The target was the Cyanovirin-N domain-containing protein from Ceratobasidium theobromae.

Target sequence: MSFSRTSRNISLNGSTLRAECQRRDGSWGSWSEINTNNFLGNIDGEFQWGDANWTLTARSPSLSGSVLTATLQRRDQSWAPPTSIDLDENIANIDGTLTYQVSLQYDWRKV

Starting minibinder: DEKSDRMIALATQDGTLTINITGPDVKLIITMKVKDGVFSKSVVGLDSESNKELAKIVKKKLLKKIKFPKGPKFTPKFIKKIMKTIEKILDAQ

In silico complex, binder last:
Amino acid sequence: MSFSRTSRNISLNGSTLRAECQRRDGSWGSWSEINTNNFLGNIDGEFQWGDANWTLTARSPSLSGSVLTATLQRRDQSWAPPTSIDLDENIANIDGTLTYQVSLQYDWRKV
Amino acid sequence: DEKSDRMIALATQDGTLTINITGPDVKLIITMKVKDGVFSKSVVGLDSESNKELAKIVKKKLLKKIKFPKGPKFTPKFIKKIMKTIEKILDAQ
Repeated sequence: MSFSRTSRNISLNGSTLRAECQRRDGSWGSWSEINTNNFLGNIDGEFQWGDANWTLTARSPSLSGSVLTATLQRRDQSWAPPTSIDLDENIANIDGTLTYQVSLQYDWRKV
Repeated sequence: DEKSDRMIALATQDGTLTINITGPDVKLIITMKVKDGVFSKSVVGLDSESNKELAKIVKKKLLKKIKFPKGPKFTPKFIKKIMKTIEKILDAQ
């Protein structure tokens, strides 16, 4: 589950992640954007998948490859040290489109 | 407007949750999709390579028991609740 291995020209503007994403057939030319505020938030100075609006309490965001770094505000309104999250954890390239995706495995042992 | 942006973003969360459940003689796949901040009418589905009747039971009971939150979907807390609910349904079978 990832996007960075099949994408290029990856950039972040505010909450909007943009990349040229390779299609399933291997072709290029598909530009895709995704709004990370729709699924990434800040809980007490740490990034949180499945929350929202991380940019509202963030400073100095930067992107290196798929790794987002920012200074996030804590509940007490102090600022945490810079912290990072790898966007490849839950953003995938699906046939040229950036998609928020969560996948879980569960071993059920009942016979 | 920061406040408006937060409310809009919560209402429009899109994404896909896939849960693969493997056991003796059983494989279930649960897929849930959110589009435009709501679950799609056709998105909660189960595939089973080995037990279609069990998949029907899990789907029916899961849909009756899951209450989807307003705001962000697929938070760790909500995912934990989904997993716990699935476990209880399977254990009753």

All structures and binding effects described here were computed, not measured.

## Mutant 1: Q13S

What Q13S produced was weaker predicted binding. The binder's loop residue Q13 had rested against target N38, and with serine the model could not place the binder confidently. Serine is polar too, but may have been too short to keep that contact. The starting sequence remained the working design.

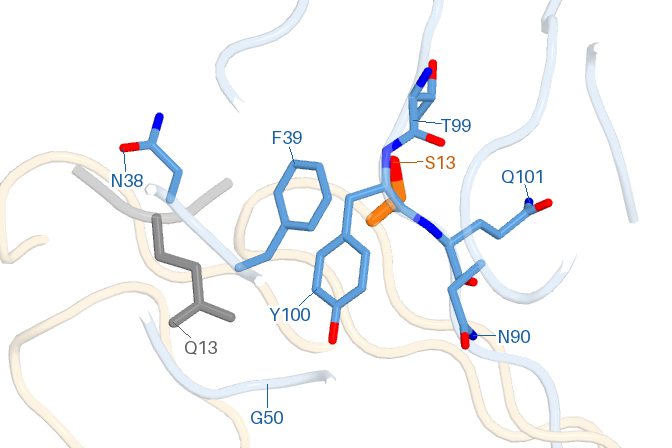
Q13S overlaid on the earlier pose near target N38 and F39, with the old side chain gray, the new one orange and target residues blue. In every panel, a dashed line is a polar contact in that particular model; a bond that most other predictions lack is treated as absent in the text.

## Mutant 2: A9K, F74L

Under A9K and F74L, computed affinity moved downward. Both were loop positions: A9 had grazed target N38, and F74 target G50 and Y100. No reliable pose emerged, and such faint contacts did not explain the loss.

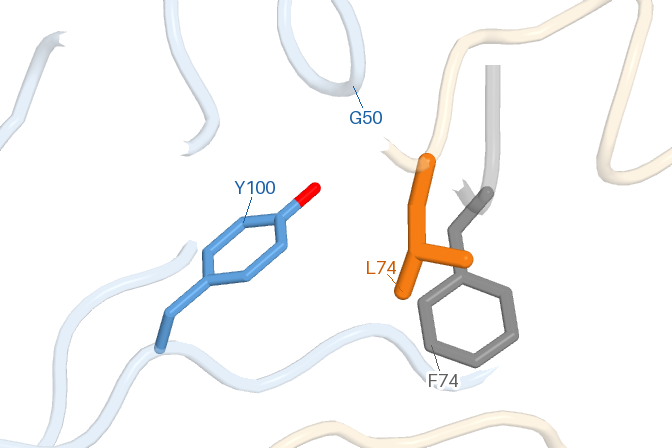
F74L beside target G50 and Y100.

## Mutant 3: R6H, L10I, P76A

According to the model, R6H, L10I and P76A likely diminished binding. In the binder's loop, R6 had no lasting contact and L10 only brushed target N53, while P76 in the second helix leaned on target Q48. Removing proline's rigid ring may have mattered, but the pose became uncertain and no change was isolated.

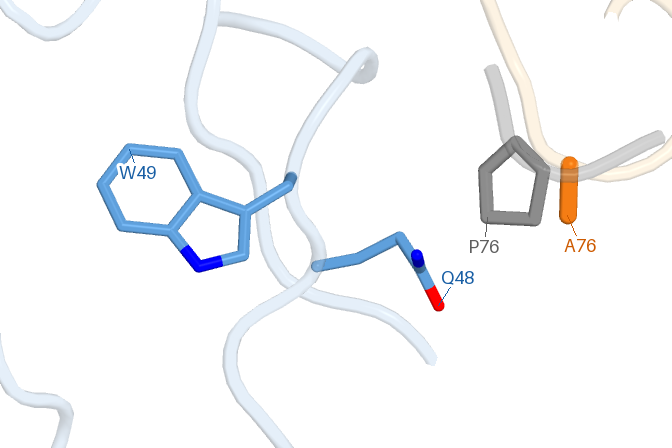
P76A overlaid near target Q48 and W49.

## Mutant 4: E2Q, A9T, F74T

The E2Q, A9T and F74T mutant was impaired in predicted binding, with no dependable pose. Loop residue E2 had made no consistent contact. Positions 9 and 74 had now been changed together twice at a cost, so one or both may have helped shape the binder's loops.

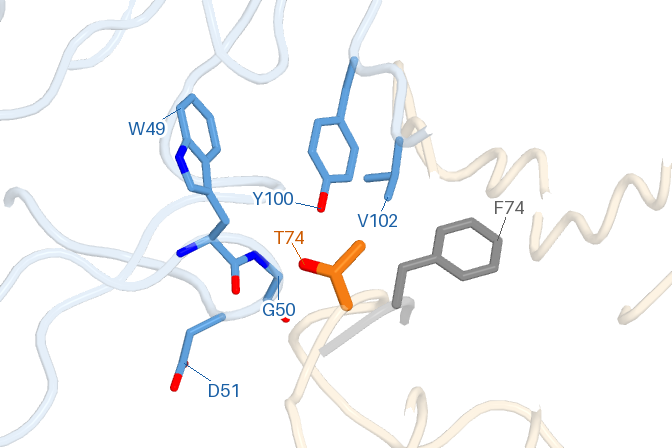
F74T overlaid near target G50 and Y100.

## Mutant 5: I21F, L54R, K73H

With I21F, L54R and K73H, the binder was expected to bind less avidly than the working design. I21 on its first strand had touched target Y106, L54 on its first helix had touched target W108, and loop residue K73 had skimmed target G50 and Y100. Extra bulk or charge beside those aromatic rings could have been disruptive, though the new pose was too uncertain to tell.

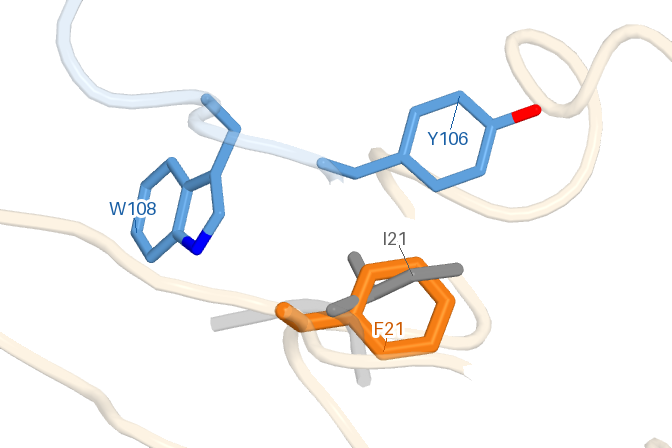
I21F beside target Y106 and W108.

## Mutant 6: T16I, P76R

The short version for T16I and P76R was likely better binding. Position 16, on the first strand, kept its backbone hydrogen bonds to target Y100 and V102, and isoleucine added packing against target T99 and Q101. Like threonine, isoleucine is beta-branched and suits a strand, but it offers more nonpolar surface. R76 lost proline's contact with target Q48.

The pose also shifted. Binder M7 met target W49 and V102, and binder I8 replaced I19 against target L104, while binder T75 left target G50 and binder E87 lost its hydrogen bond to target Y106. Neither change could be credited alone, and both entered the working design.

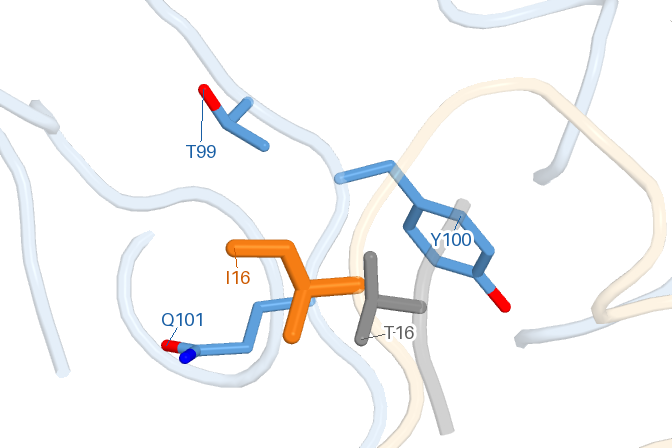
T16I beside target T99, Y100 and Q101.

## Mutant 7: L10F, Q13H

What L10F and Q13H produced was much weaker predicted binding. In the binder's loop, L10 had lain against target G50 and D51, and Q13 against target N38. Rigid rings may have fitted poorly where these more flexible side chains sat, but there was no trustworthy pose to check.

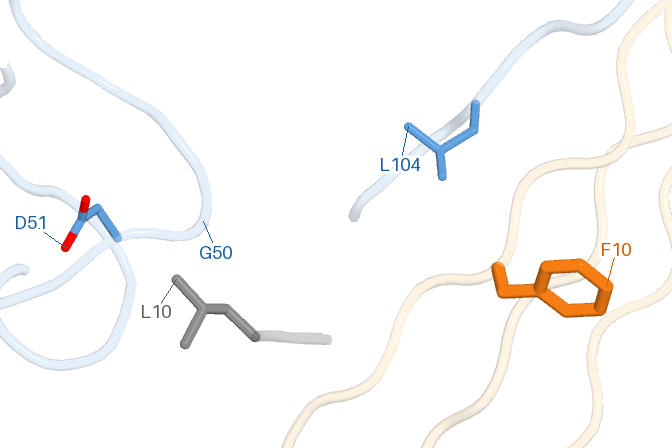
L10F overlaid near target G50 and D51.

## Mutant 8: M7F

Under M7F, modelled affinity fell sharply, and the binder could not be placed reliably. Loop residue M7 had nestled against target W49 and V102. Since phenylalanine is also hydrophobic, the problem was plausibly shape: methionine can bend into spaces that a flat ring cannot.

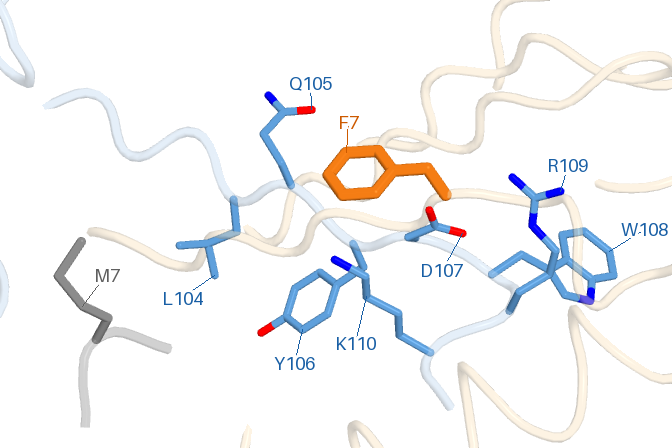
M7F overlaid near target L104, Y106 and W108.

## Mutant 9: R6K

From what the model said, R6K likely enhanced binding. In the working design, R6 had formed a salt bridge with target D51, whereas lysine held no persistent contact. The pose shifted again: binder M7 and I8 lost their contacts with target W49, V102 and L104, and binder I19 returned to L104. Binder R76 now packed against target Q48 and made a backbone hydrogen bond with target G50. The gain thus seemed to come from the rearrangement, and R6K was kept.

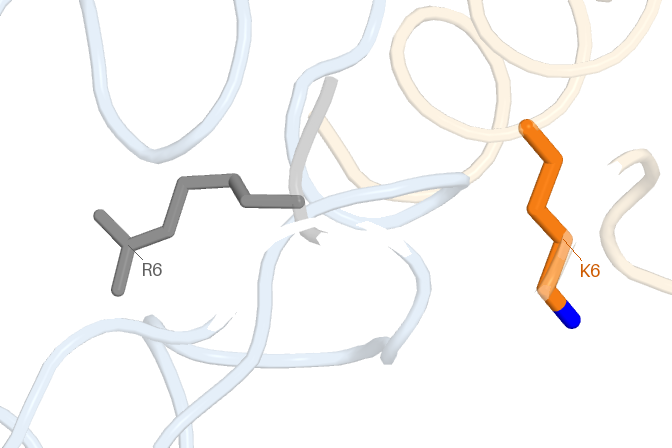
R6K with the old binder laid onto the new pose, and no target residue near enough to draw.

## Mutant 10: A9S

In predicted binding, the A9S mutant was badly impaired and lacked a credible pose. Loop residue A9 had only brushed target N35, too little to explain so large an effect from one added hydroxyl.

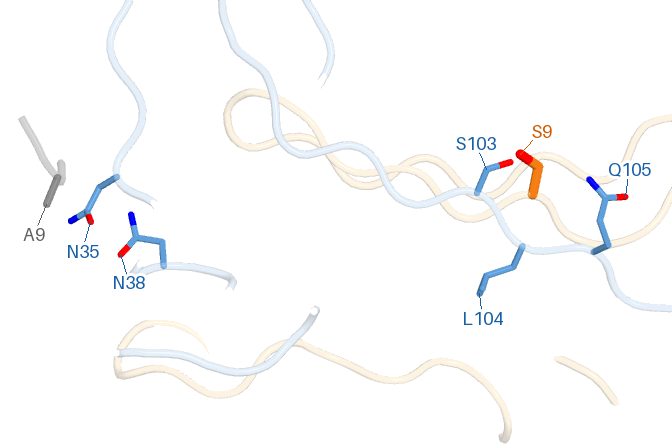
A9S overlaid near target N35 and N38.

## Mutant 11: D5G, Q13D, D91A

The binder with D5G, Q13D and D91A was expected to bind far less avidly than the working design. Loop residue D5 had no regular partner, Q13 had touched target N38, and D91 in the second helix had hydrogen-bonded to target W108. Losing either contact might have mattered, but the pose was unresolved.

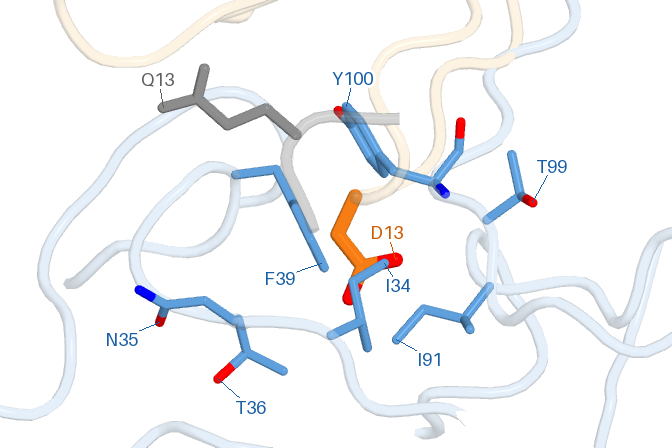
Q13D overlaid near target I34, N35 and F39.

## Mutant 12: L17N, I21V, E87D

In short, L17N, I21V and E87D likely made binding much worse, leaving no convincing pose. On the first strand, L17 had packed against target V102 and L104, and I21 against target Y106, to which helix residue E87 also hydrogen-bonded. Polar asparagine seemed a poor partner for valine and leucine, although the two shortened side chains could also have contributed.

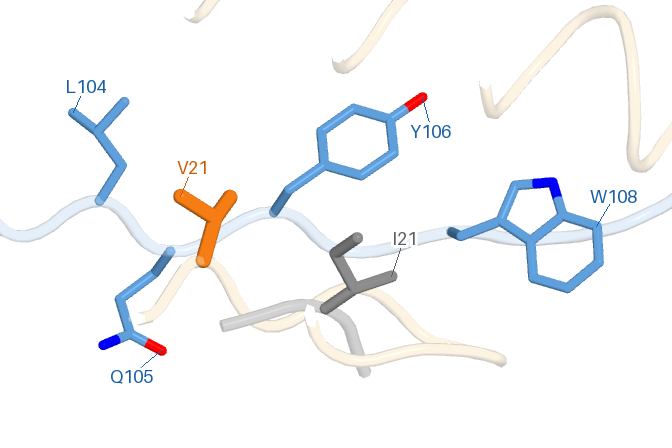
I21V overlaid near target Y106 and W108.

## Mutant 13: T12V, I16V, I19L

What T12V, I16V and I19L produced was far weaker computed binding, without a settled pose. Loop residue T12 had grazed target E33 and N38, while strand residues I16 and I19 had contacted target T99 and L104, respectively. Valine has less reach than isoleucine and leucine branches differently, so even these conservative changes may have disturbed the strand's fit.

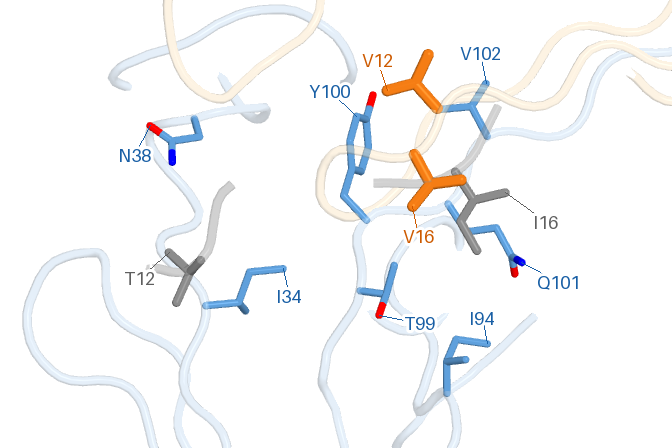
I16V and T12V overlaid near target N38, T99 and Y100.

## Mutant 14: I8P, G15S, I21V

Under I8P, G15S and I21V, predicted affinity rose greatly. In the loop, P8 gave up isoleucine's contact with target E33. On the first strand, S15 packed against target Y100, which glycine had only skimmed, and V21 still reached target Y106.

Binder Q13 gained packing against target I34 and a hydrogen bond to the backbone of target N35, and binder I86 met target Y106. Binder I19 left target L104, and binder Q93 lost its hydrogen bond to target K110. Adding proline and removing glycine both restrict a backbone, which may have steadied the segment around Q13. No change was isolated, and all three joined the working design.

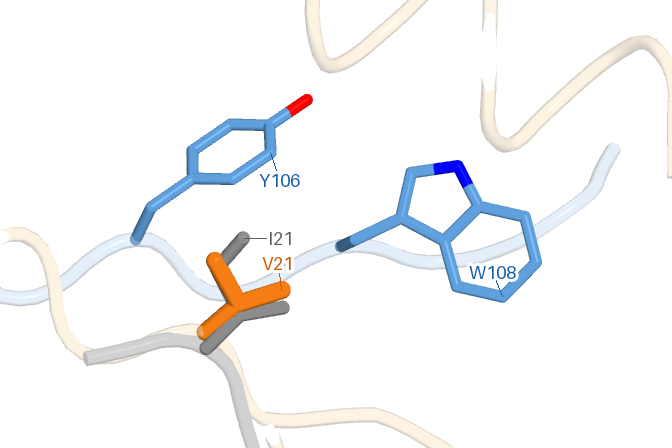
I21V beside target Y106 and W108.

## Mutant 15: D5G, Q13D, A92S

By the model's account, D5G, Q13D and A92S likely diminished binding. Positions 5 and 92 had no stable contact before or after. Q13 had packed against target I34, N38 and F39 and hydrogen-bonded to N38 and the N35 backbone, whereas D13 merely brushed N38. Aspartate is shorter and lacks glutamine's hydrogen-bond donor, making it the likeliest cause. Binder E87 also replaced I86 against target Y106.

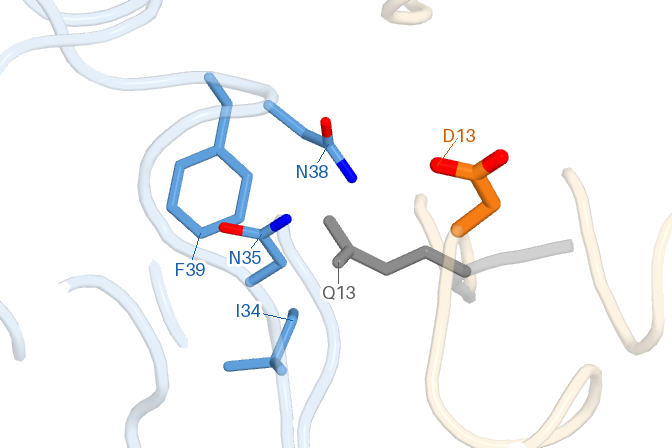
Q13D beside target I34, N35, N38 and F39.

## Mutant 16: D14N, E87K, A92S

The D14N, E87K and A92S mutant was severely impaired in modelled binding. In the loop, N14 kept aspartate's contact with target T97 and backbone bond to target Y100, but lost target T99. In the second helix, K87 lost glutamate's faint contacts with target Y106 and W108, and position 92 still made none. Binder Q13, V26 and I86 also lost their links to target N35, W108 and Y106, respectively. Removing two negative charges may have unsettled the interface more widely.

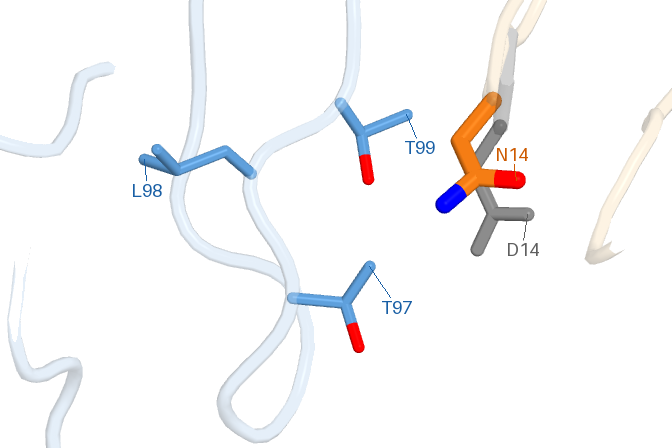
D14N beside target T97, L98 and T99.

## Mutant 17: D5G, D91A

With D5G and D91A, the binder was expected to bind about as avidly as the working design. Position 5 stayed clear of the target, and A91 only grazed target W108 and K110, losing aspartate's hydrogen bond to W108. That bond seemed dispensable, which pointed further toward Q13D in mutants 11 and 15. Neither change was kept.

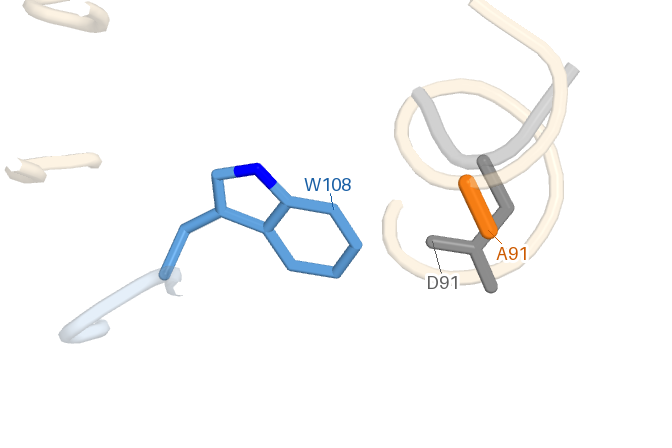
D91A beside target W108.

## What the predictions favored

Mutant 14 was the best design overall, carrying R6K, I8P, G15S, T16I, I21V and P76R. It had a confidently modelled interface and far better predicted binding than the start.

Final sequence: DEKSDKMPALATQDSILTINVTGPDVKLIITMKVKDGVFSKSVVGLDSESNKELAKIVKKKLLKKIKFPKGPKFTRKFIKKIMKTIEKILDAQ

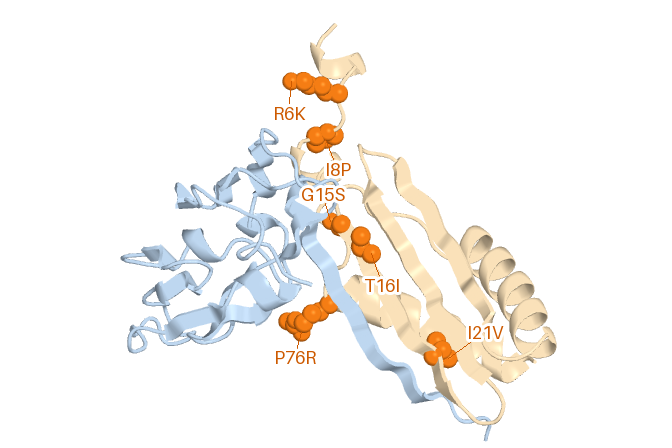
The final complex, with the target pale blue, the binder pale orange and side chains differing from the start as orange spheres.

The predictions favored backbone pairing between binder residues 14 to 22 and the target strand from Y100 to W108, backed by nonpolar side chains. Binder I16 met target T99, and binder L17 met target V102 and L104. Binder V21, M83 and I86 surrounded target Y106, while binder V26 and L90 covered target W108.

Nearby, the models favored polar side chains with reach. Glutamine at binder position 13 engaged target I34, N35, N38 and F39, and arginine at 76 contacted target Q48 and G50 and formed a salt bridge with D51. Small serine at 15 sat against target Y100.

The predictions argued against shortening Q13 and, in the designs where they were tried, against phenylalanine at 7 and serine at 9. More tentatively, since these changes came in groups, they disfavored a polar residue at 17, a bulky ring at 21, and losing the acidic side chains at 14 and 87.